Researcher: The target is a DUF721 domain-containing protein from a Deltaproteobacteria bacterium.

Target sequence: MTKKRYNISSVKPAYSIISEVMGSSPWIKDGMTLGAILNNWELIAGDNHKSLKPVELKNGKLLIQVPDSVWLNDVQYYKEDLRTKINQFLGSEIVKELKFYIK

Starting antibody Fv: VH: QVQLQQSGAELVKPGASVKLSCKASGYTSSFNFMQWVKQRPGQGLEWIGEIDLSTGYTNYNQKFKGKATLTVDTSSSTAYMQLSSLTSEDSAVYYCANHSRGSFYWGQGTTLTVSS VL: DVVMTQTPLSLPVSLGDQASISCRSSQSVVDSDGNTFVHWYLQKPGQSPKLLIYKVSNRASGVPDRFSGSGSGTDFTLKISRVEAEDLGVYFCSQRYNGLATFGGGTKLEIK

Predicted complex (target, then binder):
């Protein structure tokens, strides 16, 4: 069975265009950034996209819901990789910190 | 339980390239990164880098950029590491490893010998 | 770049002795959530490494309770309360911080 493959480097970041048009309000920027992450979450998170759920971005902190303590432990090991993948998609270091919690 | 099966020993000449493989089976990973580790005879372990088996995202130890290239075939769950411009310093056992579900699984190792 | 300095390089023991192995990191490896990804492995001759302790103090499945890990900040210790013959080999610590991993130089546990 062949999995669908995505080349993350071919996805243009929409965030910088939206930020220029919508101005500098922190709440508007955070909401639009979260929207861009969510719209492209399968490309960013790969096979984990249904289990990890970004829920809030505030002041560079991205809050992500995980299903249980096993996922919480595993994601913490790879948290910097995930933050880097998100920021590569966004085109800049917008996400400063990832926080995880169990639903 | 995760099982990691690596390709067999390689004997190659200096200046050549080699492509090592690691096939993953038997797991339902919450994260699916393959680690690569070098161990020269009588020496410790060096982390080479990692690849996300579902997206192809790679992260390298700076020391190994330009030496190692990590790729994946998601249809076969097989990770590859190509080592280029081989020298005697590349003679080592190479391990793949996977951190999943609170544990750390190691392949059996592939011995690479670079000999003139 | 986090350097893991492991001591001693060689640890001769008699069977039944307590053994203690140290790893020190060149900087704190505690992440923003308070996690410390310091692991310990045993590599027996001719074998791949096997996980003993993960996240400082947690024994991996099937690891005897004579193995214990402790530490915080930059100083980490693996203890074996009563060394048995199957415990001989080379011990490694590792760390994971900021998306990068490094290993200690190893400690050979051997008979006096």
């Amino acid at each position: 069975m062949t999995k669908k493959r995505y080349n993350i480097s071919s996805v243009k970041p929409a965030y910088s265009i939206i930020s220029e048009v919508m101005g500098s309000s922190p709440w508007i920027k955070d909401g639009m950034t979260l929207g861009a992450i969510l719209n492209n979450w399968e490309l960013i998170a790969g096979d984990n996209h249904k289990s990890l759920k970004p829920v809030e971005l505030k002041n560079g902190k991205l809050l992500i819901q995980v299903p249980d303590s096993v996922w919480l432990n595993d994601v913490q090991y790879y948290k910097e990789d995930l933050r880097t993948k998100i920021n590569q998609f966004l085109g800049s270091e917008i996400v400063k910190e990832l926080k995880f919690y169990i639903k | 339980q995760v099982q990691l099966q690596q390709s067999g020993a390689e004997l190659v000449k200096p200046g050549a390239s080699v492509k090592l493989s690691c096939k993953a089976s038997g797991y339902t990973s919450s994260f699916n990164f393959m680690q690569w580790v070098k161990q020269r005879p009588g020496q410790g372990l060096e982390w080479i880098g990692e690849i996300d088996l579902s997206t192809g995202y790679t992260n390298y130890n700076q020391k190994f950029k330009g030496k190692a290239t990590l790729t994946v075939d998601t249809s076969s769950s097989t990770a590859y590491m190509q080592l280029s411009s081989l020298t005697s310093e590349d003679s080592a056992v190479y391990y793949c490893a996977n951190h999943s579900r609170g544990s750390f699984y190691w392949g059996q190792g592939t011995t690479l010998t670079v000999s003139s | 770049d986090v350097v893991m300095t492991q001591t001693p390089l060689s640890l001769p023991v008699s069977l039944g002795d307590q053994a203690s192995i140290s790893c020190r990191s060149s900087q704190s490896v505690v992440d923003s959530d308070g996690n410390t990804f310091v692991h310990w492995y045993l590599q027996k001759p001719g074998q791949s490494p096997k996980l003993l302790i993960y996240k400082v103090s947690n024994r991996a499945s099937g690891v005897p309770d004579r193995f214990s890990g402790s530490g915080s900040g930059t100083d980490f210790t693996l203890k074996i309360s009563r060394v048995e013959a199957e415990d001989l080999g080379v011990y490694f610590c590792s760390q994971r911080y900021n998306g990068l991993a490094t290993f200690g130089g190893g400690t050979k546990l051997e008979i006096k």

Modeller: Every structure and outcome here comes from computed predictions, not from measurement.

Researcher: Numbering sequentially along the binder's heavy chain (HC) and light chain (LC), how does HC Ser30Thr affect recognition of the target?

Modeller: Predicted recognition is essentially the same. In CDR-H1, serine and threonine both lie against target Trp71 and Asp74 and hydrogen-bond to Asp74. Threonine keeps the hydroxyl, and its extra methyl seems to add little. The starting sequence remains the working design.

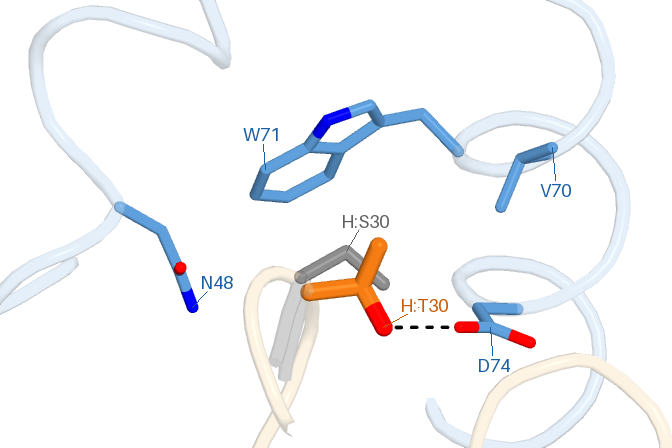
HC Ser30Thr is shown with the old side chain in gray, the new one in orange, and target Asn48, Val70, Trp71 and Asp74 in blue. Throughout, dashed lines are the polar contacts of just the one model drawn; some don't hold up in repeat predictions, and the text doesn't count them.

Researcher: Should I prioritize HC Ser29Tyr/Phe33Ala?

Modeller: No, predicted binding falls. In CDR-H1, position 29 trades a glancing contact with target Asn48 for packing against target Val70 and Trp71. HC Ala33 still meets target Tyr78 but no longer reaches Asp81. Losing that ring may outweigh the new packing, though the two effects aren't separated.

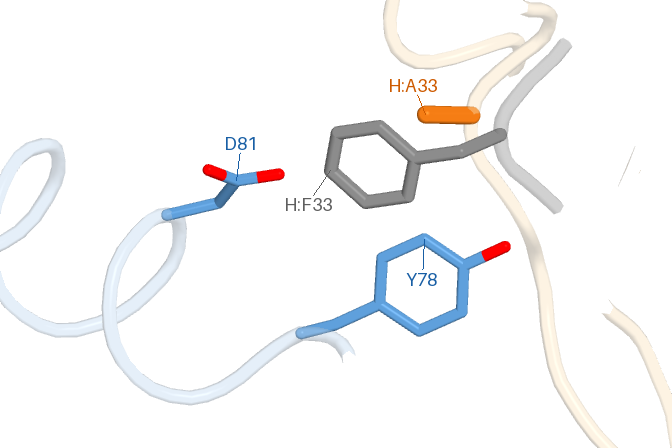
HC Phe33Ala is shown with target Tyr78 and Asp81.

Researcher: Could LC Ser32Ile/Phe37Tyr cost the binder some grip?

Modeller: Yes, the modelled grip loosens greatly. In CDR-L1, Ile32 rests against target Glu97 but lacks serine's hydrogen bond to target Lys79. LC Tyr37 keeps contact with target Tyr77 and loses Gln76. The salt bridge from LC Asp33 to target Lys99 also goes, so either substitution may be disturbing this loop's polar network.

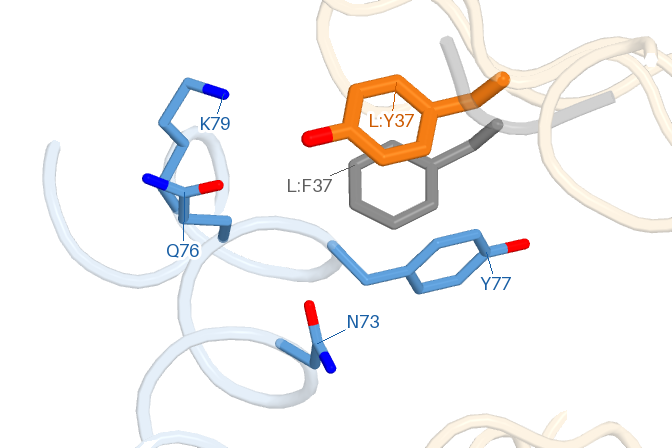
LC Phe37Tyr is shown with target Asn73, Gln76, Tyr77 and Lys79.

Researcher: Does HC Tyr57His/LC Ser32Leu give the target a stronger partner?

Modeller: No, a much weaker one is predicted. In CDR-H2, Tyr57 spans target Asp81, Thr84 and Lys85. The smaller histidine keeps only Lys85, while adding a hydrogen bond to target Gln88. LC Leu32 loses the bond to target Lys79 and finds no lasting replacement. Either loss could matter.

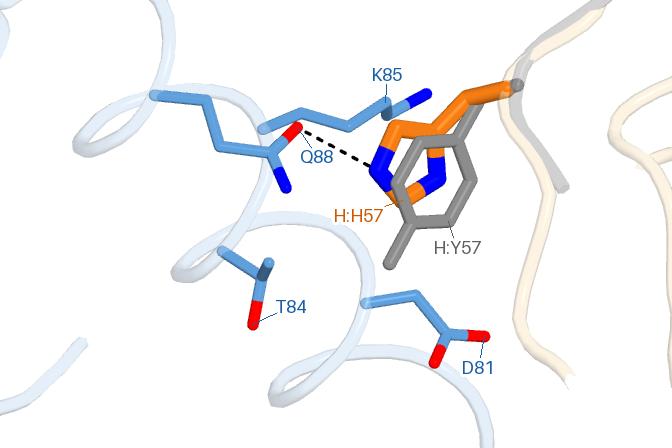
HC Tyr57His is shown with target Asp81, Thr84, Lys85 and Gln88.

Researcher: What verdict would you give HC Asn32His?

Modeller: Favourable; predicted binding goes up. This CDR-H1 asparagine has no stable target contact, whereas histidine sits against target Asp47 and hydrogen-bonds to it, a natural pairing of ring NH and acid. HC Ser54 also gains contact with target Gly46. Engaging this target loop apparently outweighs losing the bond from HC Ser30 to target Asp74. HC His32 joins the working design.

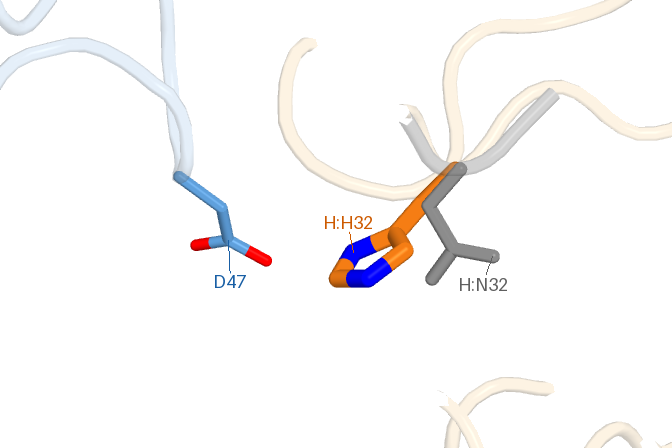
HC Asn32His is shown with target Asp47.

Researcher: What does HC Thr55Ser do to recognition?

Modeller: Predicted recognition suffers badly. The CDR-H2 threonine touches target Tyr6 and pairs backbone to backbone with target Asn7. Serine bonds to target Lys85 instead, and HC Ser54 loses its bond to the target's Asp47 backbone. Threonine's branched side chain may help hold the loop in position.

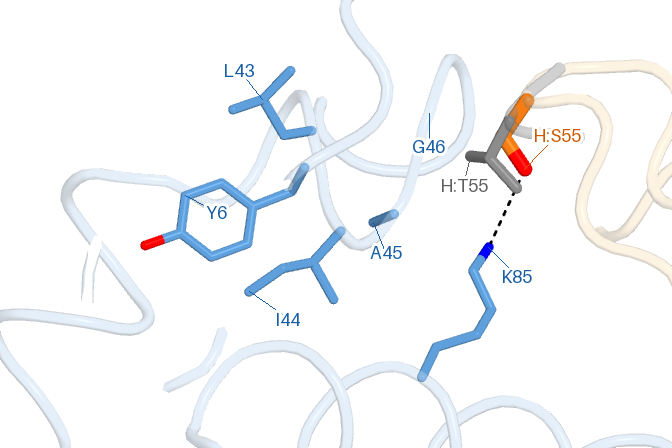
HC Thr55Ser is shown with target residues including Tyr6, Gly46 and Lys85.

Researcher: Should HC Tyr57Trp be a priority?

Modeller: Yes, predicted binding rises. Tryptophan keeps the packing along target Asp81, Thr84 and Lys85, and hydrogen-bonds to Gln88, which tyrosine only touches. A broad ring with a donor seems to suit this helix face. HC Asn59 loses its bond to target Asp81, while HC Ser30 regains its bond to target Asp74. The working design now carries HC His32 and Trp57.

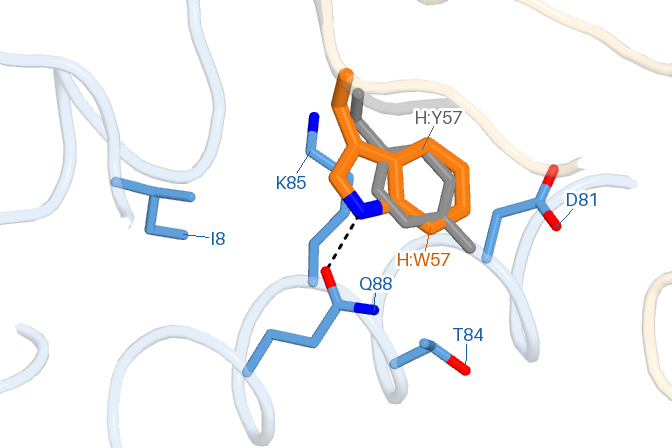
HC Tyr57Trp is shown with target Ile8, Asp81, Thr84, Lys85 and Gln88.

Researcher: Could HC Phe104His loosen the grip?

Modeller: Yes, the predicted grip loosens sharply. This CDR-H3 phenylalanine only grazes target Tyr77, and histidine makes no consistent contact. That seems too little to explain the drop. The backbone bond from HC Arg101 to target Asp74 also disappears, so the hydrophobic ring may support the loop's shape.

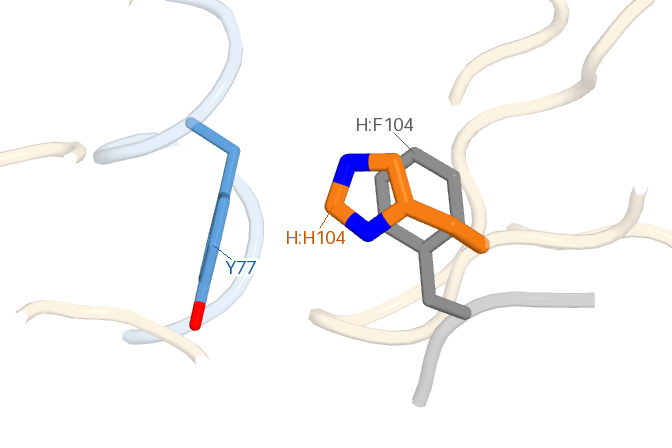
HC Phe104His is shown with target Tyr77.

Researcher: Does HC Gly102Glu make a stronger partner than the working design?

Modeller: No, a far weaker one is expected. Glycine's backbone bond to target Asp74 gives way to a bond with target Asn73, and HC Ser30 and Ser54 lose their bonds to target Asp74 and Asp47. An acidic side chain here in CDR-H3 could be both crowded and repelled by Asp74.

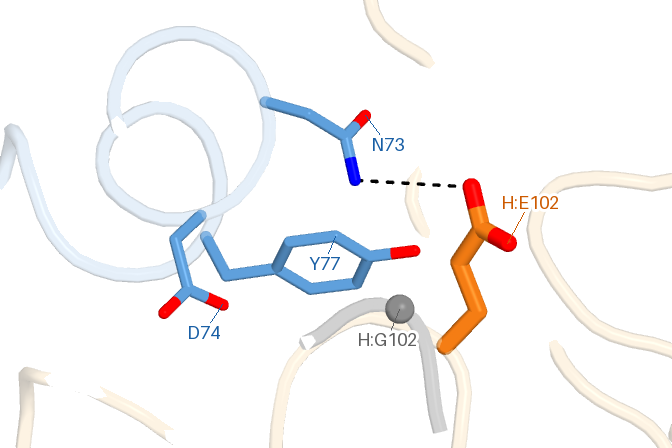
HC Gly102Glu is shown with target Asn73, Asp74 and Tyr77.

Researcher: What is your verdict on HC Ser54Lys?

Modeller: Unfavourable; computed binding drops steeply. The CDR-H2 serine nestles against target Gly46 and Asp47 and bonds to the Asp47 backbone. Lysine forms a salt bridge with Asp47 but gives up Gly46 and the backbone bond. A close fit seems to matter more here than complementary charge.

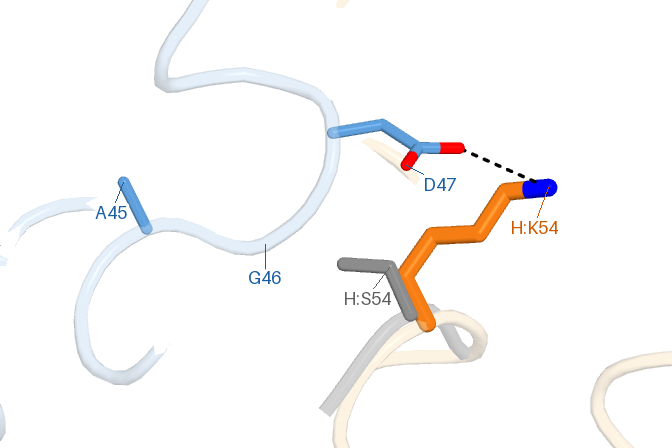
HC Ser54Lys is shown with target Ala45, Gly46 and Asp47.

Researcher: How does HC Ser29Leu/Phe33Trp affect recognition?

Modeller: Predicted recognition suffers. In the working design, the HC Ser29 backbone bonds to target Trp71, and leucine loses that contact. HC Trp33 covers target Tyr78 and Asp81 just as phenylalanine does. The lost bond or the added bulk could be responsible, and gains elsewhere, including a renewed bond from HC His32 to target Asp47, don't compensate.

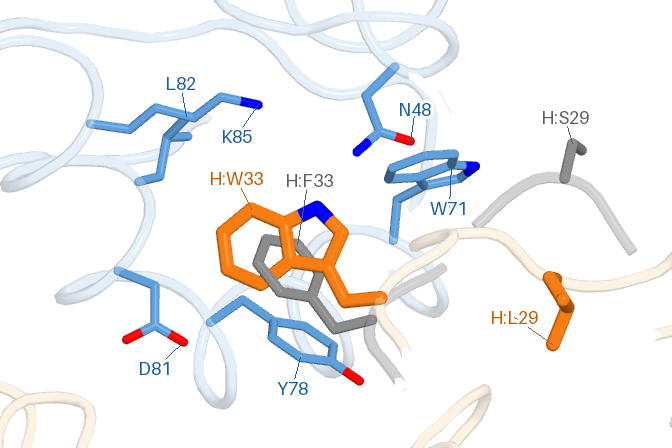
HC Ser29Leu/Phe33Trp is shown with target residues including Trp71, Tyr78 and Asp81.

Researcher: Should I prioritize a candidate with LC Asn98Arg?

Modeller: There's no particular reason to; predicted binding is about unchanged. The CDR-L3 asparagine just brushes target Glu80, while arginine lies near the like charge of target Arg83. This position seems to contribute little either way, and the working design keeps asparagine.

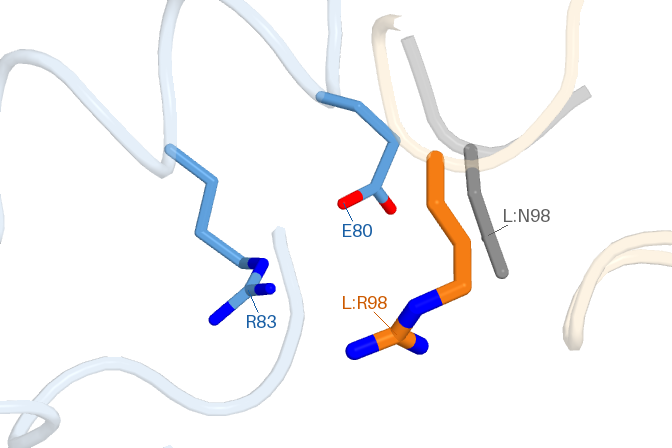
LC Asn98Arg is shown with target Glu80 and Arg83.

Researcher: Could HC Trp57Glu cost some grip?

Modeller: Yes, the predicted loss is large. This candidate cannot be placed reliably on the target, so its contacts are unknown. Plausibly, removing the ring sacrifices the packing along target Asp81, Thr84 and Lys85 while bringing a negative charge near Asp81.

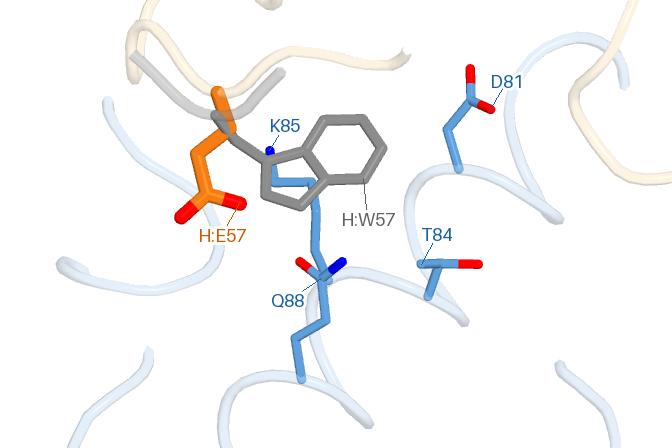
HC Trp57Glu is shown with target Asp81, Thr84, Lys85 and Gln88.

Researcher: Would HC Gly102Leu/Phe104Leu give the target a stronger partner?

Modeller: No, a much weaker one in the predictions. HC Leu102 only skims target Asn73 and Asp74, without glycine's backbone bond, and HC Leu104 loses the faint contact with target Tyr77. Their effects can't be separated, but both glutamate and leucine at 102 lack that bond, suggesting it depends on glycine's small size or flexibility.

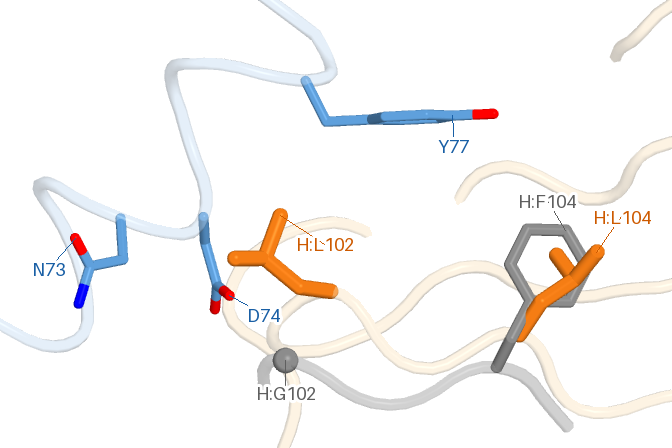
HC Gly102Leu/Phe104Leu is shown with target Asn73, Asp74 and Tyr77.

Researcher: What verdict does HC Phe33Tyr/LC Phe37Ile get?

Modeller: Favourable; modelled binding goes up. HC Tyr33 keeps the packing against target Tyr78 and Asp81 and adds a hydrogen bond to target Lys85, presumably through its hydroxyl. LC Ile37 preserves the contacts with target Gln76 and Tyr77, while LC Asp31 and Asn35 gain packing against target Lys79 and Gln76, respectively. Neither substitution can take sole credit, and both enter the working design.

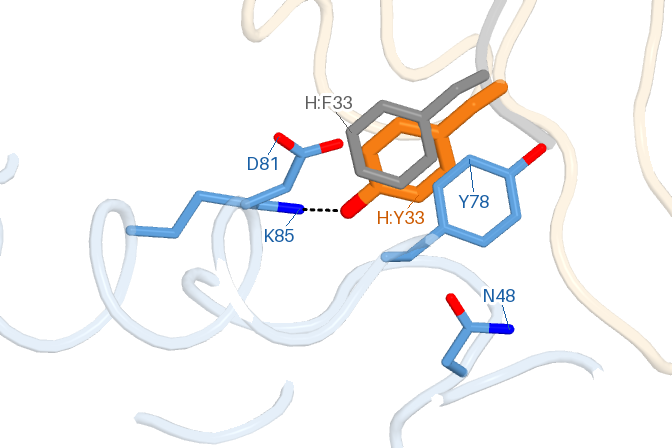
HC Phe33Tyr is shown with target Asn48, Tyr78, Asp81 and Lys85.

Researcher: What happens to recognition with HC Phe31Tyr/Ser100Arg?

Modeller: It is predicted to suffer. In CDR-H1, Phe31 sits among target Asn48, Leu52, Trp71, Asp74, Val75 and Tyr78. Tyrosine gains a backbone bond to Asn48 but loses Asp74 and Val75, and HC Ser30 loses its bond to Asp74. Position 100 in CDR-H3 hardly reaches target Asp74 with either residue. The largely hydrophobic pocket may fit a hydroxyl poorly, though arginine could also contribute.

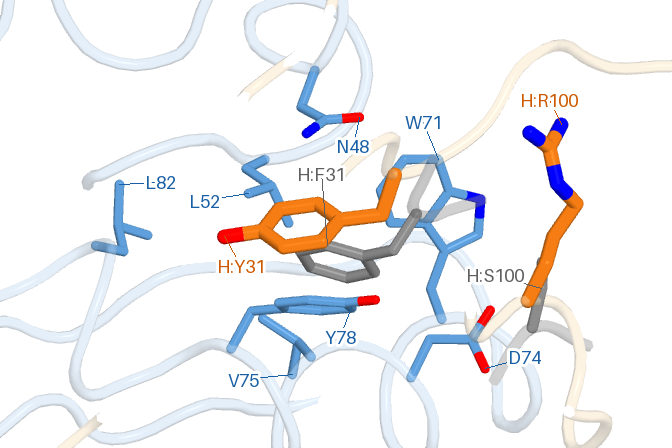
HC Phe31Tyr/Ser100Arg is shown with target residues including Asn48, Leu52, Trp71, Asp74, Val75 and Tyr78.

Researcher: Does HC Ser29Tyr/Trp57Phe deserve priority?

Modeller: No, expected binding falls. HC Tyr29 loses serine's now marginal contact with target Trp71. HC Phe57 still covers target Asp81, Thr84 and Lys85, but its ring has no donor for Gln88. That may matter even though HC Asn59 regains its bond to target Asp81, but position 29 could share the blame.

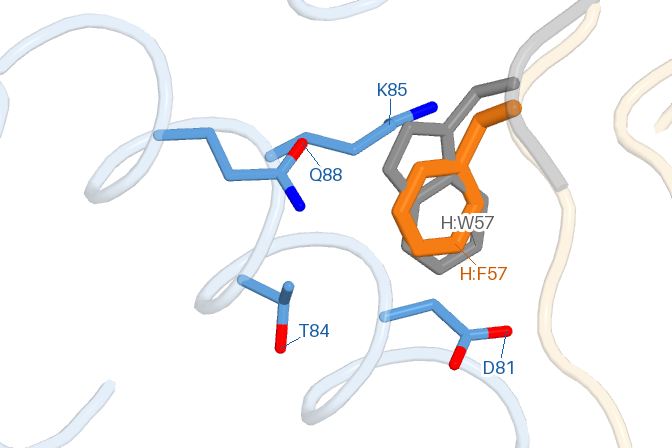
HC Trp57Phe is shown with target Asp81, Thr84, Lys85 and Gln88.

Researcher: Could HC Ser54Lys cost the current working design some grip?

Modeller: Yes, the modelled grip again loosens greatly. Lysine forms the salt bridge with target Asp47 and this time keeps contact with Gly46, but HC His32 loses its bond to Asp47. Both lysine candidates lack serine's bond to the Asp47 backbone, making that a likelier cause than losing Gly46.

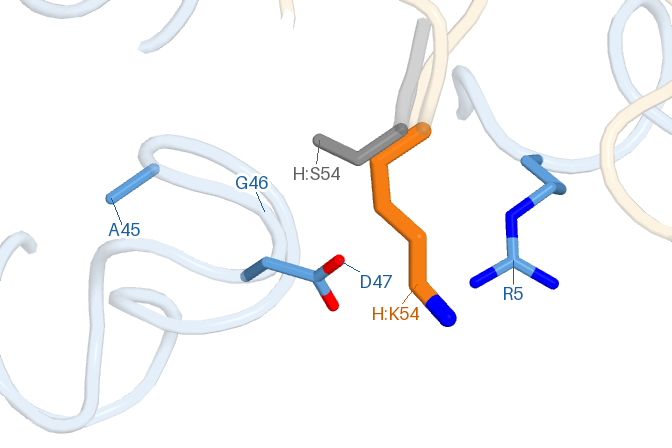
HC Ser54Lys is shown with target Arg5, Ala45, Gly46 and Asp47.

Researcher: Which design comes out best overall?

Modeller: The one carrying HC Asn32His/Phe33Tyr/Tyr57Trp and LC Phe37Ile. Its predicted binding is far better than the starting design's, and its interface is modelled with confidence.

Final sequence: VH: QVQLQQSGAELVKPGASVKLSCKASGYTSSFHYMQWVKQRPGQGLEWIGEIDLSTGWTNYNQKFKGKATLTVDTSSSTAYMQLSSLTSEDSAVYYCANHSRGSFYWGQGTTLTVSS VL: DVVMTQTPLSLPVSLGDQASISCRSSQSVVDSDGNTIVHWYLQKPGQSPKLLIYKVSNRASGVPDRFSGSGSGTDFTLKISRVEAEDLGVYFCSQRYNGLATFGGGTKLEIK

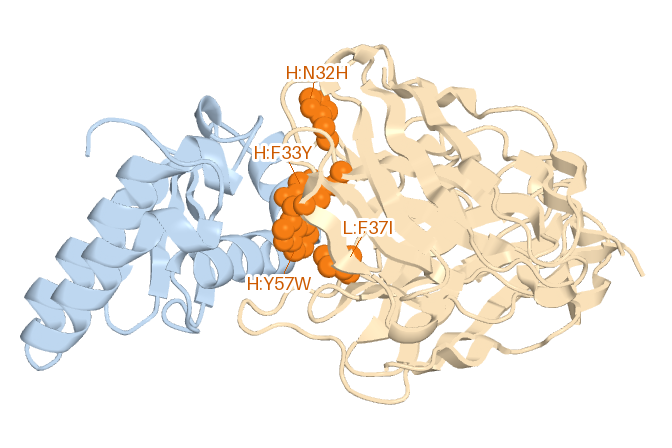
The final complex is shown with the target in pale blue, the binder in pale orange and the side chains that differ from the start as orange spheres.

Researcher: What does this target want from a binder?

Modeller: The predictions favour aromatic rings against its helical surface. HC Phe31 fills the pocket around target Trp71, Val75 and Tyr78. Near target Asp81, they favour rings that also hydrogen-bond: HC Trp57 to target Gln88 and, alongside LC Ile37, HC Tyr33 to target Lys85.

At target Asp47, they favour HC His32 and a small HC Ser54, with HC Thr55 kept beside it. Target Asp74 takes backbone bonds from HC Arg101 and Gly102, perhaps supported by HC Phe104, and a bond from serine or threonine at HC 30.

Target Gln76 and Tyr77 meet hydrophobic LC Ile37. Complementary charges complete the modelled interface: LC Asp31 and Asp33 with target Lys79, LC Arg96 with target Asp81, and HC Asp52 with target Lys85.

The predictions argue against lysine at HC 54, serine at HC 55, glutamate at HC 57, and replacing HC Gly102 or Phe104. Less firmly, because the evidence comes from paired substitutions, they disfavour bulk at HC 29, tyrosine at HC 31, alanine or tryptophan at HC 33, and hydrophobic residues at LC 32. Overall, they favour adding hydrogen bonds while preserving the existing packing and backbone contacts.